A nanobody against a DUF1573 domain-containing protein

The target is a DUF1573 domain-containing protein from Deinococcus.

Target sequence: MTLPRLARLLPLLLGAALAAGPPTAQVDLHPTFAGAMLVGRVTAGTTNELTGVWSPQGRARLLKCQPRCTTVQTVPFSGVLQLGPETPYRVVVSGEFRPGQRLKLALRFTNMQVLNVGVVVHSP

Starting nanobody, numbered sequentially rather than by an antibody scheme: EVQLLESGGGEVQPGGSLRLSCAASGFTFSNYIMSWYRQAPGKQREWVSVIFEDGNTWYAESVKGRFTISRDNAKNTLYLQMSSLRAEDTAVYYCARHTFGSPSGNDPSWGQGTLVTVKP

Folding the sequences together gives this model.
Amino acid sequence: MTLPRLARLLPLLLGAALAAGPPTAQVDLHPTFAGAMLVGRVTAGTTNELTGVWSPQGRARLLKCQPRCTTVQTVPFSGVLQLGPETPYRVVVSGEFRPGQRLKLALRFTNMQVLNVGVVVHSP
Amino acid sequence: EVQLLESGGGEVQPGGSLRLSCAASGFTFSNYIMSWYRQAPGKQREWVSVIFEDGNTWYAESVKGRFTISRDNAKNTLYLQMSSLRAEDTAVYYCARHTFGSPSGNDPSWGQGTLVTVKP
């Protein structure tokens, strides 16, 4: 008696829509020459778009890099968005950021969803 | 053309209160993040508070518990209620309209500012 493949319903239909709550993020700011960059991951249960970032300090931009970076209006993703120095999409914030500094950022997604994220500026 | 006009500044004693207003025109006010910044003499402009489209508010640590940001979308007006004012709150206060980190043209629009002086 092999498994009836009850598990086969799990891979594609495992409540992805039902488990698709609001987006979450595990990110920090890493200093760069001209500011800081978000590093980590943003998770949504379904296809989504990061449509903006707001910072109380500096100005945020969404970038697409191939390998030269250009400013874009949205970052499309499905499930998980990886952000970092070698990812095709990046989020940068201009200004001066001190290692250990704490601040909150707001990330906006499709349908005007906003995620408030506490971040710490990474110490190299 | 976006227009932001601050008012309500003036001189006040330490521990006093002021309410700042920012009248907005030239855009759909309810669709934008609005914020207050301030600039003390000889210092860089610093963020004070923000109110989002959905009404959520955030505050700089230096003003948390003393200042309250609010908006009246029917009157296209942003407010900052300041209480327990201190000498270090002396600054020109600016209203700002933001867009969420969008490309080109994502600079905030600024008002002219209103002076708050807290006399020692």

All structures and effects described here are model predictions, untested by experiment.

The first variant carries I33R in CDR1, where the binder's Ile33 only grazes target Trp54. The mutation is predicted to be strongly deleterious, and the starting design remains the parent. No reliable binding pose emerges. A long, charged side chain is probably hard to accommodate beside the indole, and the target's nearby Arg108 may repel it.

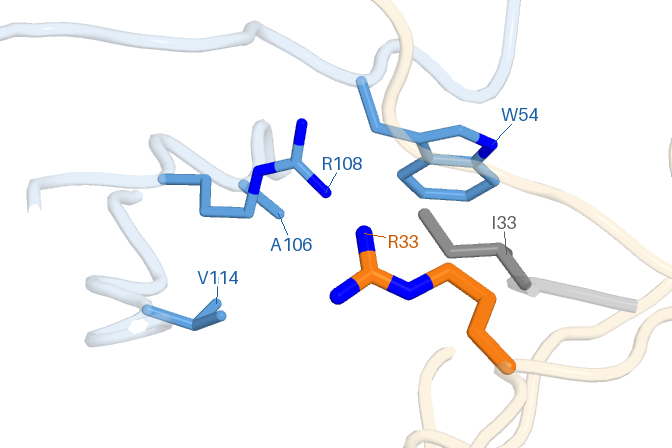
I33R, with the old side chain in gray, the new one in orange, and target Trp54, Ala106, Arg108 and Val114 in blue. Each close-up shows one of several predicted models, with close polar atoms joined by dashes; the text goes by what most predictions agree on, which may be fewer bonds.

F100L and P103S change CDR3 together. The binder's Phe100 lies against target Gly52, Val53, Trp54, Ala106, Arg108 and Val114, while its Pro103 rests on target Thr71. Predicted affinity is lower, so neither mutation is kept. The variant cannot be placed on the target with confidence. Leucine may cover this broad patch less well than an aromatic ring, or serine may loosen the loop.

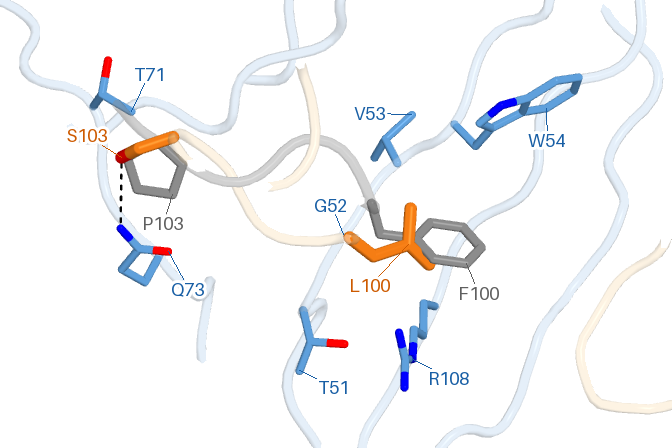
F100L and P103S, shown with target residues including Val53, Trp54, Thr71 and Arg108.

S102P and S104K replace two CDR3 serines that have no lasting contact with the target. The predicted effect is positive, and this variant becomes the parent. Pro102 packs against target Thr71 and Gln73, Lys104 finds no steady partner, and the binder's Asp107 loses its packing and salt bridge with target Arg59. Proline plausibly adds contact while stiffening the loop, although its share cannot be separated from that of lysine.

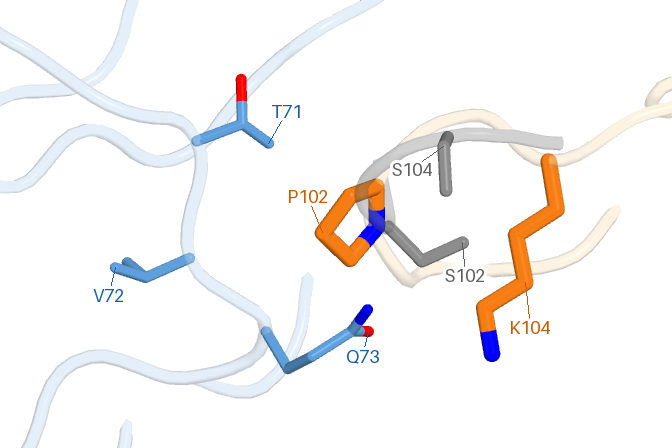
S102P and S104K beside target Thr71, Val72 and Gln73.

The next variant combines N31D in CDR1 with F52G in CDR2. Asn31 makes no steady contact, whereas the parent's Phe52 touches target Trp54, Ala106 and Val114. The pair is expected to reduce affinity greatly and is discarded. The modelled complex has no dependable pose. Glycine would remove nonpolar contact and make CDR2 more flexible, but this variant alone cannot exclude an effect of the new charge.

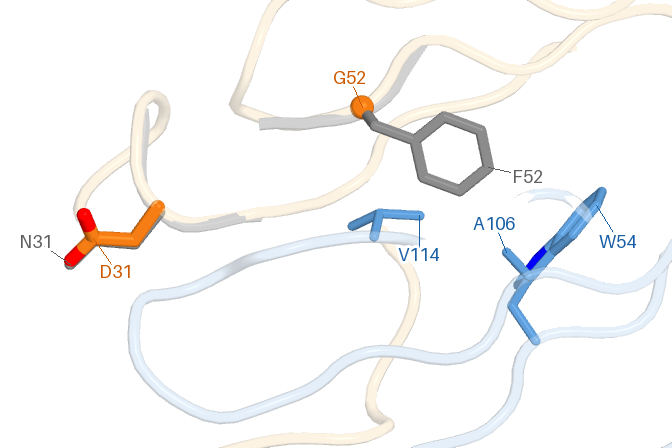
F52G and N31D overlaid on the parent's pose, with target Trp54, Ala106 and Val114.

F100W alters the CDR3 ring that covers target Gly52, Val53, Trp54, Ala106, Arg108 and Val114. In the parent, Phe100 also forms a backbone hydrogen bond with target Val53. The mutation is predicted to be beneficial and is carried forward. Trp100 touches the same residues, and the backbone bond to Val53 now comes from the binder's Gly101. The larger indole probably covers this patch of strands more fully, helped by the room that target Gly52 leaves.

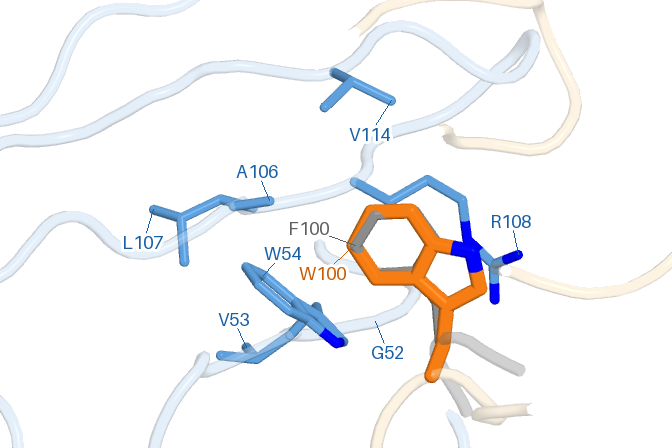
F100W among target Gly52, Val53, Trp54, Ala106, Leu107, Arg108 and Val114.

With F52M, a flexible thioether replaces the CDR2 ring that now contacts target Trp54 and Ala106. The predicted effect is neutral, and the parent keeps Phe52. Met52 still reaches Trp54 but no longer Ala106, which suggests that this position accepts a nonpolar side chain without a ring.

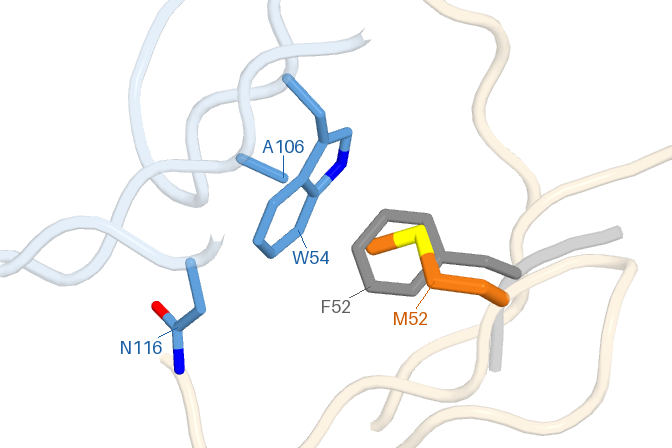
F52M near target Trp54, Ala106 and Asn116.

V50W and W100T are introduced together. The binder's Val50, in CDR2, sits against target Trp54, and its Trp100 spans the patch that includes target Trp54 and Arg108. Predicted affinity is far lower, and the parent stands. No convincing pose is found. Tryptophan may be too bulky at position 50 and threonine too small at position 100, and either could account for the result.

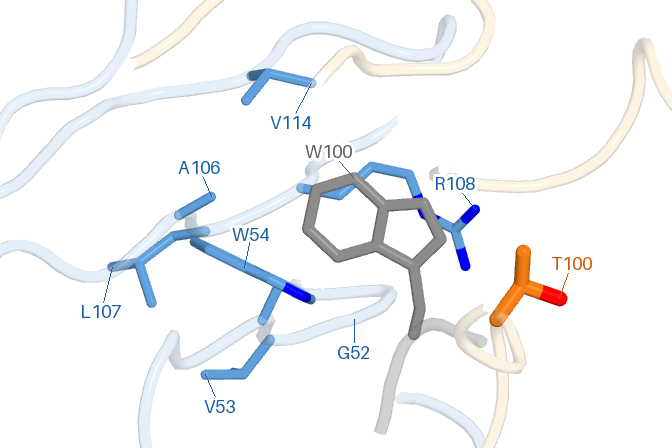
W100T overlaid on the parent's pose, with target residues including Gly52, Trp54, Arg108 and Val114.

Near the end of CDR3, D107V and P108W replace two residues that touch target Arg59, with which Asp107 again forms a salt bridge in the current parent. Together they are predicted to be neutral, and they are not adopted. Val107 only brushes Arg59, and Trp108 skims target Ser55 through Gly58. The binder's Asn106 gains a hydrogen bond to the backbone of target Ala60, while its Pro102 and Pro103 lose contact with target Thr71 and Arg59, respectively. Gains and losses may cancel, or the salt bridge may contribute little.

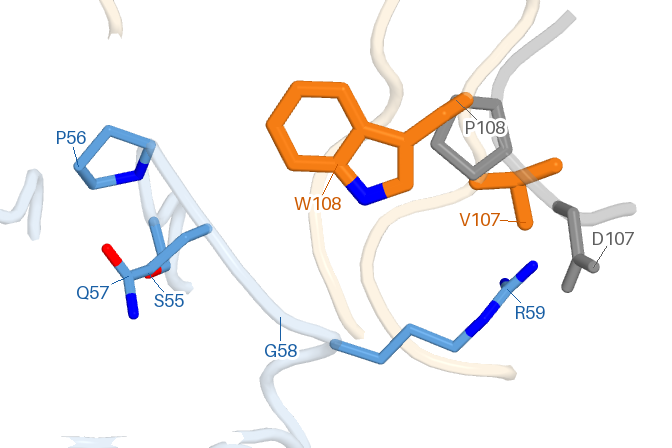
D107V and P108W alongside target Ser55, Pro56, Gln57, Gly58 and Arg59.

F52L and G101S span CDR2 and CDR3. The parent's Phe52 contacts target Trp54 and Ala106, and its Gly101 makes the backbone hydrogen bond with target Val53. This combination is expected to enhance affinity, and both mutations enter the parent. Leu52 rests on target Val114 instead. Ser101 retains the Val53 bond, packs against target Ala60 and hydrogen bonds to that residue's backbone. Elsewhere, binder Glu61 gains a salt bridge with target Lys104, while binder Pro102 and Pro103 lose their contacts with target Thr71 and Arg59. A small polar residue seems well suited to the target backbone here, but neither mutation can be credited alone.

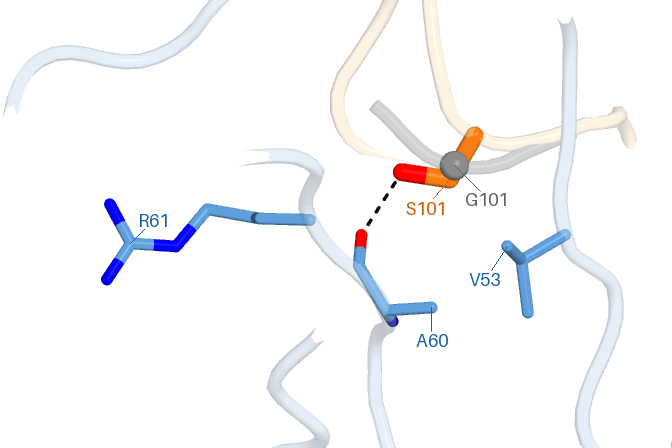
G101S with target Val53, Ala60 and Arg61.

N31D is now made by itself, at a CDR1 position with no persistent target contact. Predicted affinity is essentially unchanged, and the parent retains Asn31. Asp31 likewise has no steady partner. Although the parent has changed in the meantime, this points to F52G as the likely cause of the loss when the two were combined.

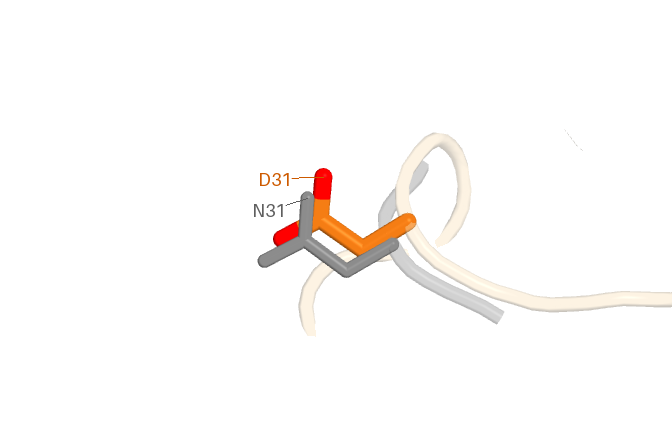
N31D, with no target residue close enough to be drawn.

W100F restores the original residue where the binder's Trp100 covers target Gly52, Val53, Trp54, Ala106, Arg108 and Val114. The predicted effect is negative, so tryptophan stays. Phe100 touches all the same residues, and the list of partners therefore does not explain the difference. The preference for tryptophan now holds in two backgrounds, probably because of its broader surface.

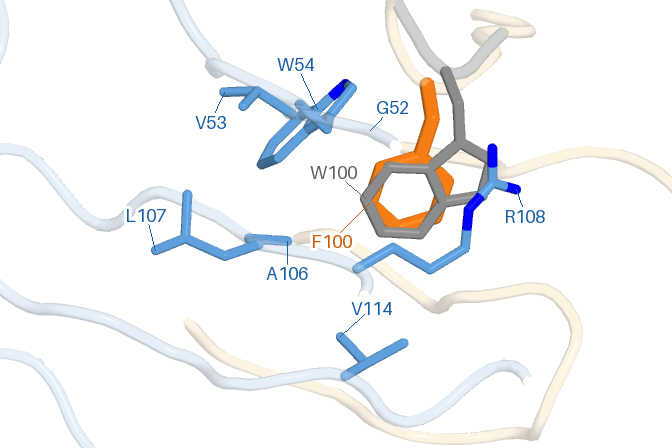
W100F against target residues including Gly52, Val53, Trp54, Ala106 and Arg108.

V50M lengthens the CDR2 side chain that abuts target Trp54. It is expected to reduce affinity sharply and is not retained. Met50 still touches Trp54, but the binder's Trp58 loses its packing on target Trp54 and Ala106. New hydrogen bonds, from Trp58 to target Asn116 and from binder Asn106 to the backbone of target Ala60, apparently do not compensate. The longer side chain seems to crowd Trp58, a size limit that would also fit the variant containing V50W.

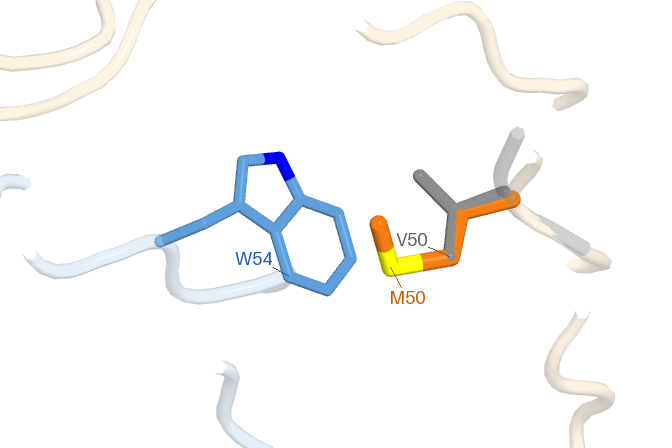
V50M next to target Trp54.

Another variant pairs W100F with P102S. The parent's Trp100 occupies its patch beside target Trp54, and its Pro102 now lies on target Leu62 and Gln73. The pair is predicted to be strongly deleterious, leaving the parent as it is. Phe100 no longer reaches target Val114, and Ser102 makes only glancing contact with target Thr71. Binder Ser101 trades its hydrogen bond to target Ala60 for another to the Val53 backbone, while binder Pro103 settles on target Thr71 and Gln73. Since the loss exceeds that of W100F alone, Pro102 probably helps to hold the loop in place.

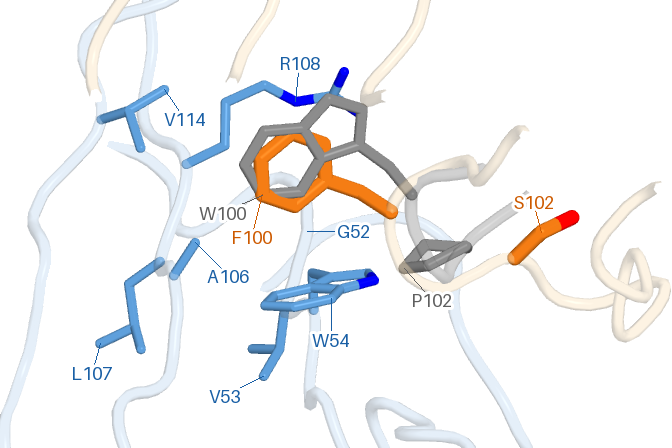
W100F and P102S, with target residues including Val53, Trp54, Arg108 and Val114.

W58H and S101Q come next. In CDR2, Trp58 lies across target Trp54, Lys104, Ala106 and Asn116, and in CDR3, Ser101 bonds to the target backbone at Val53 and Ala60. Predicted affinity is much lower, and both mutations are dropped. With no trustworthy pose, the cause is uncertain. Histidine offers less nonpolar surface than tryptophan, and glutamine may be too long for a site so close to the target backbone.

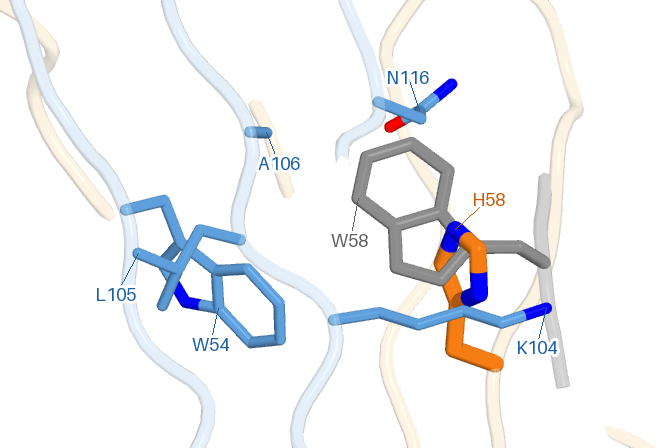
W58H with target Trp54, Lys104, Leu105, Ala106 and Asn116.

W100N puts a small amide in place of the binder's indole that lies on target Trp54, Ala106, Val114 and their neighbors. The predicted effect is strongly negative, and Trp100 is kept. The variant has no well-defined placement on the target. Because this is a single mutation, the loss belongs to position 100, where asparagine is presumably too small and too polar for a largely nonpolar patch.

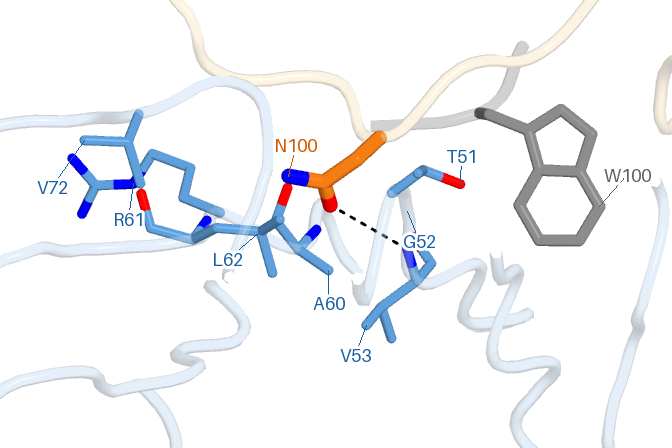
W100N, shown with target residues including Gly52, Val53, Ala60 and Leu62.

W100I and S101Y change adjacent CDR3 residues, the first covering the patch beside target Trp54 and the second bonding to target Val53 and Ala60. The variant is expected to reduce affinity severely and is set aside. It yields no reliable pose. Branched isoleucine probably cannot reproduce a flat ring face, and tyrosine may not fit where serine does, but their effects are not separated.

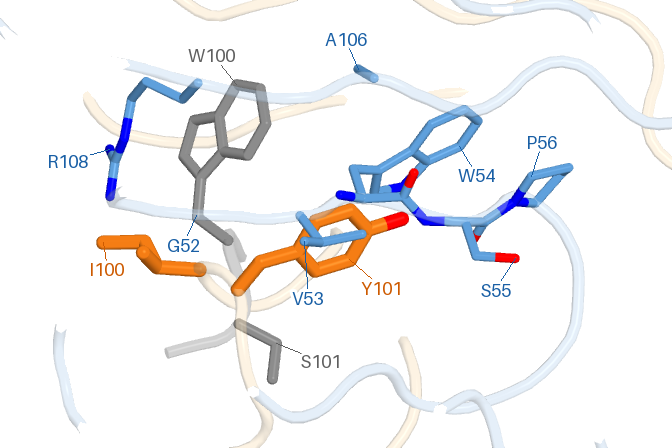
W100I and S101Y overlaid on the parent's pose, with target Gly52 through Pro56, Ala106 and Arg108.

The best design carries F52L, F100W, G101S, S102P and S104K. Its predicted affinity is far higher than that of the starting nanobody, and its interface is modelled with confidence.

Final sequence: EVQLLESGGGEVQPGGSLRLSCAASGFTFSNYIMSWYRQAPGKQREWVSVILEDGNTWYAESVKGRFTISRDNAKNTLYLQMSSLRAEDTAVYYCARHTWSPPKGNDPSWGQGTLVTVKP

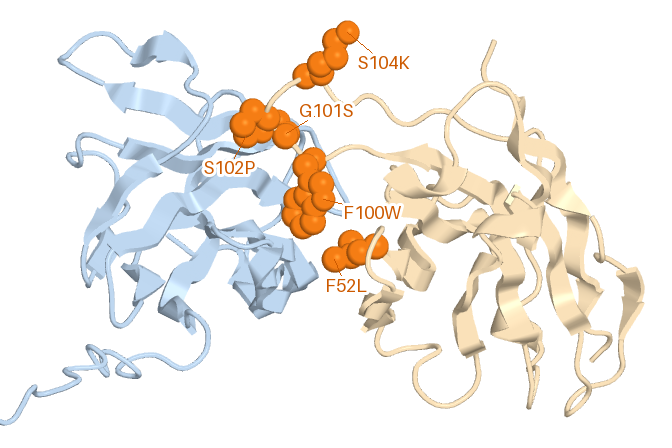
The whole final complex, with the target in pale blue, the binder in pale orange and the side chains that differ from the start as orange spheres.

The predictions favor a binder that surrounds target Trp54 and covers the neighboring strands with broad side chains. Binder Ile33, Trp47, Val50, Trp58, His98 and Trp100 all meet this tryptophan. The clearest preference is at binder position 100, where tryptophan outperforms phenylalanine and every variant with a nonaromatic residue fares poorly. Position 50 favors compact valine. Position 52 is more permissive, accepting phenylalanine, methionine or, alongside Ser101, leucine. Trp58 appears worth preserving, although it is only changed as part of a pair.

In CDR3, the predictions favor a small residue at 101 that can hydrogen bond to the target backbone, followed by proline at 102 against target Leu62 and Gln73, though both preferences rest on paired mutations. Salt bridges from binder Glu61 and Asp107 to target Lys104 and Arg59 accompany this core, and the Asp107 bridge appears replaceable. The changes to avoid in the binder are arginine at 33, extra bulk at 50 and a small or polar residue at 100, and probably also glycine at 52 and large side chains at 101.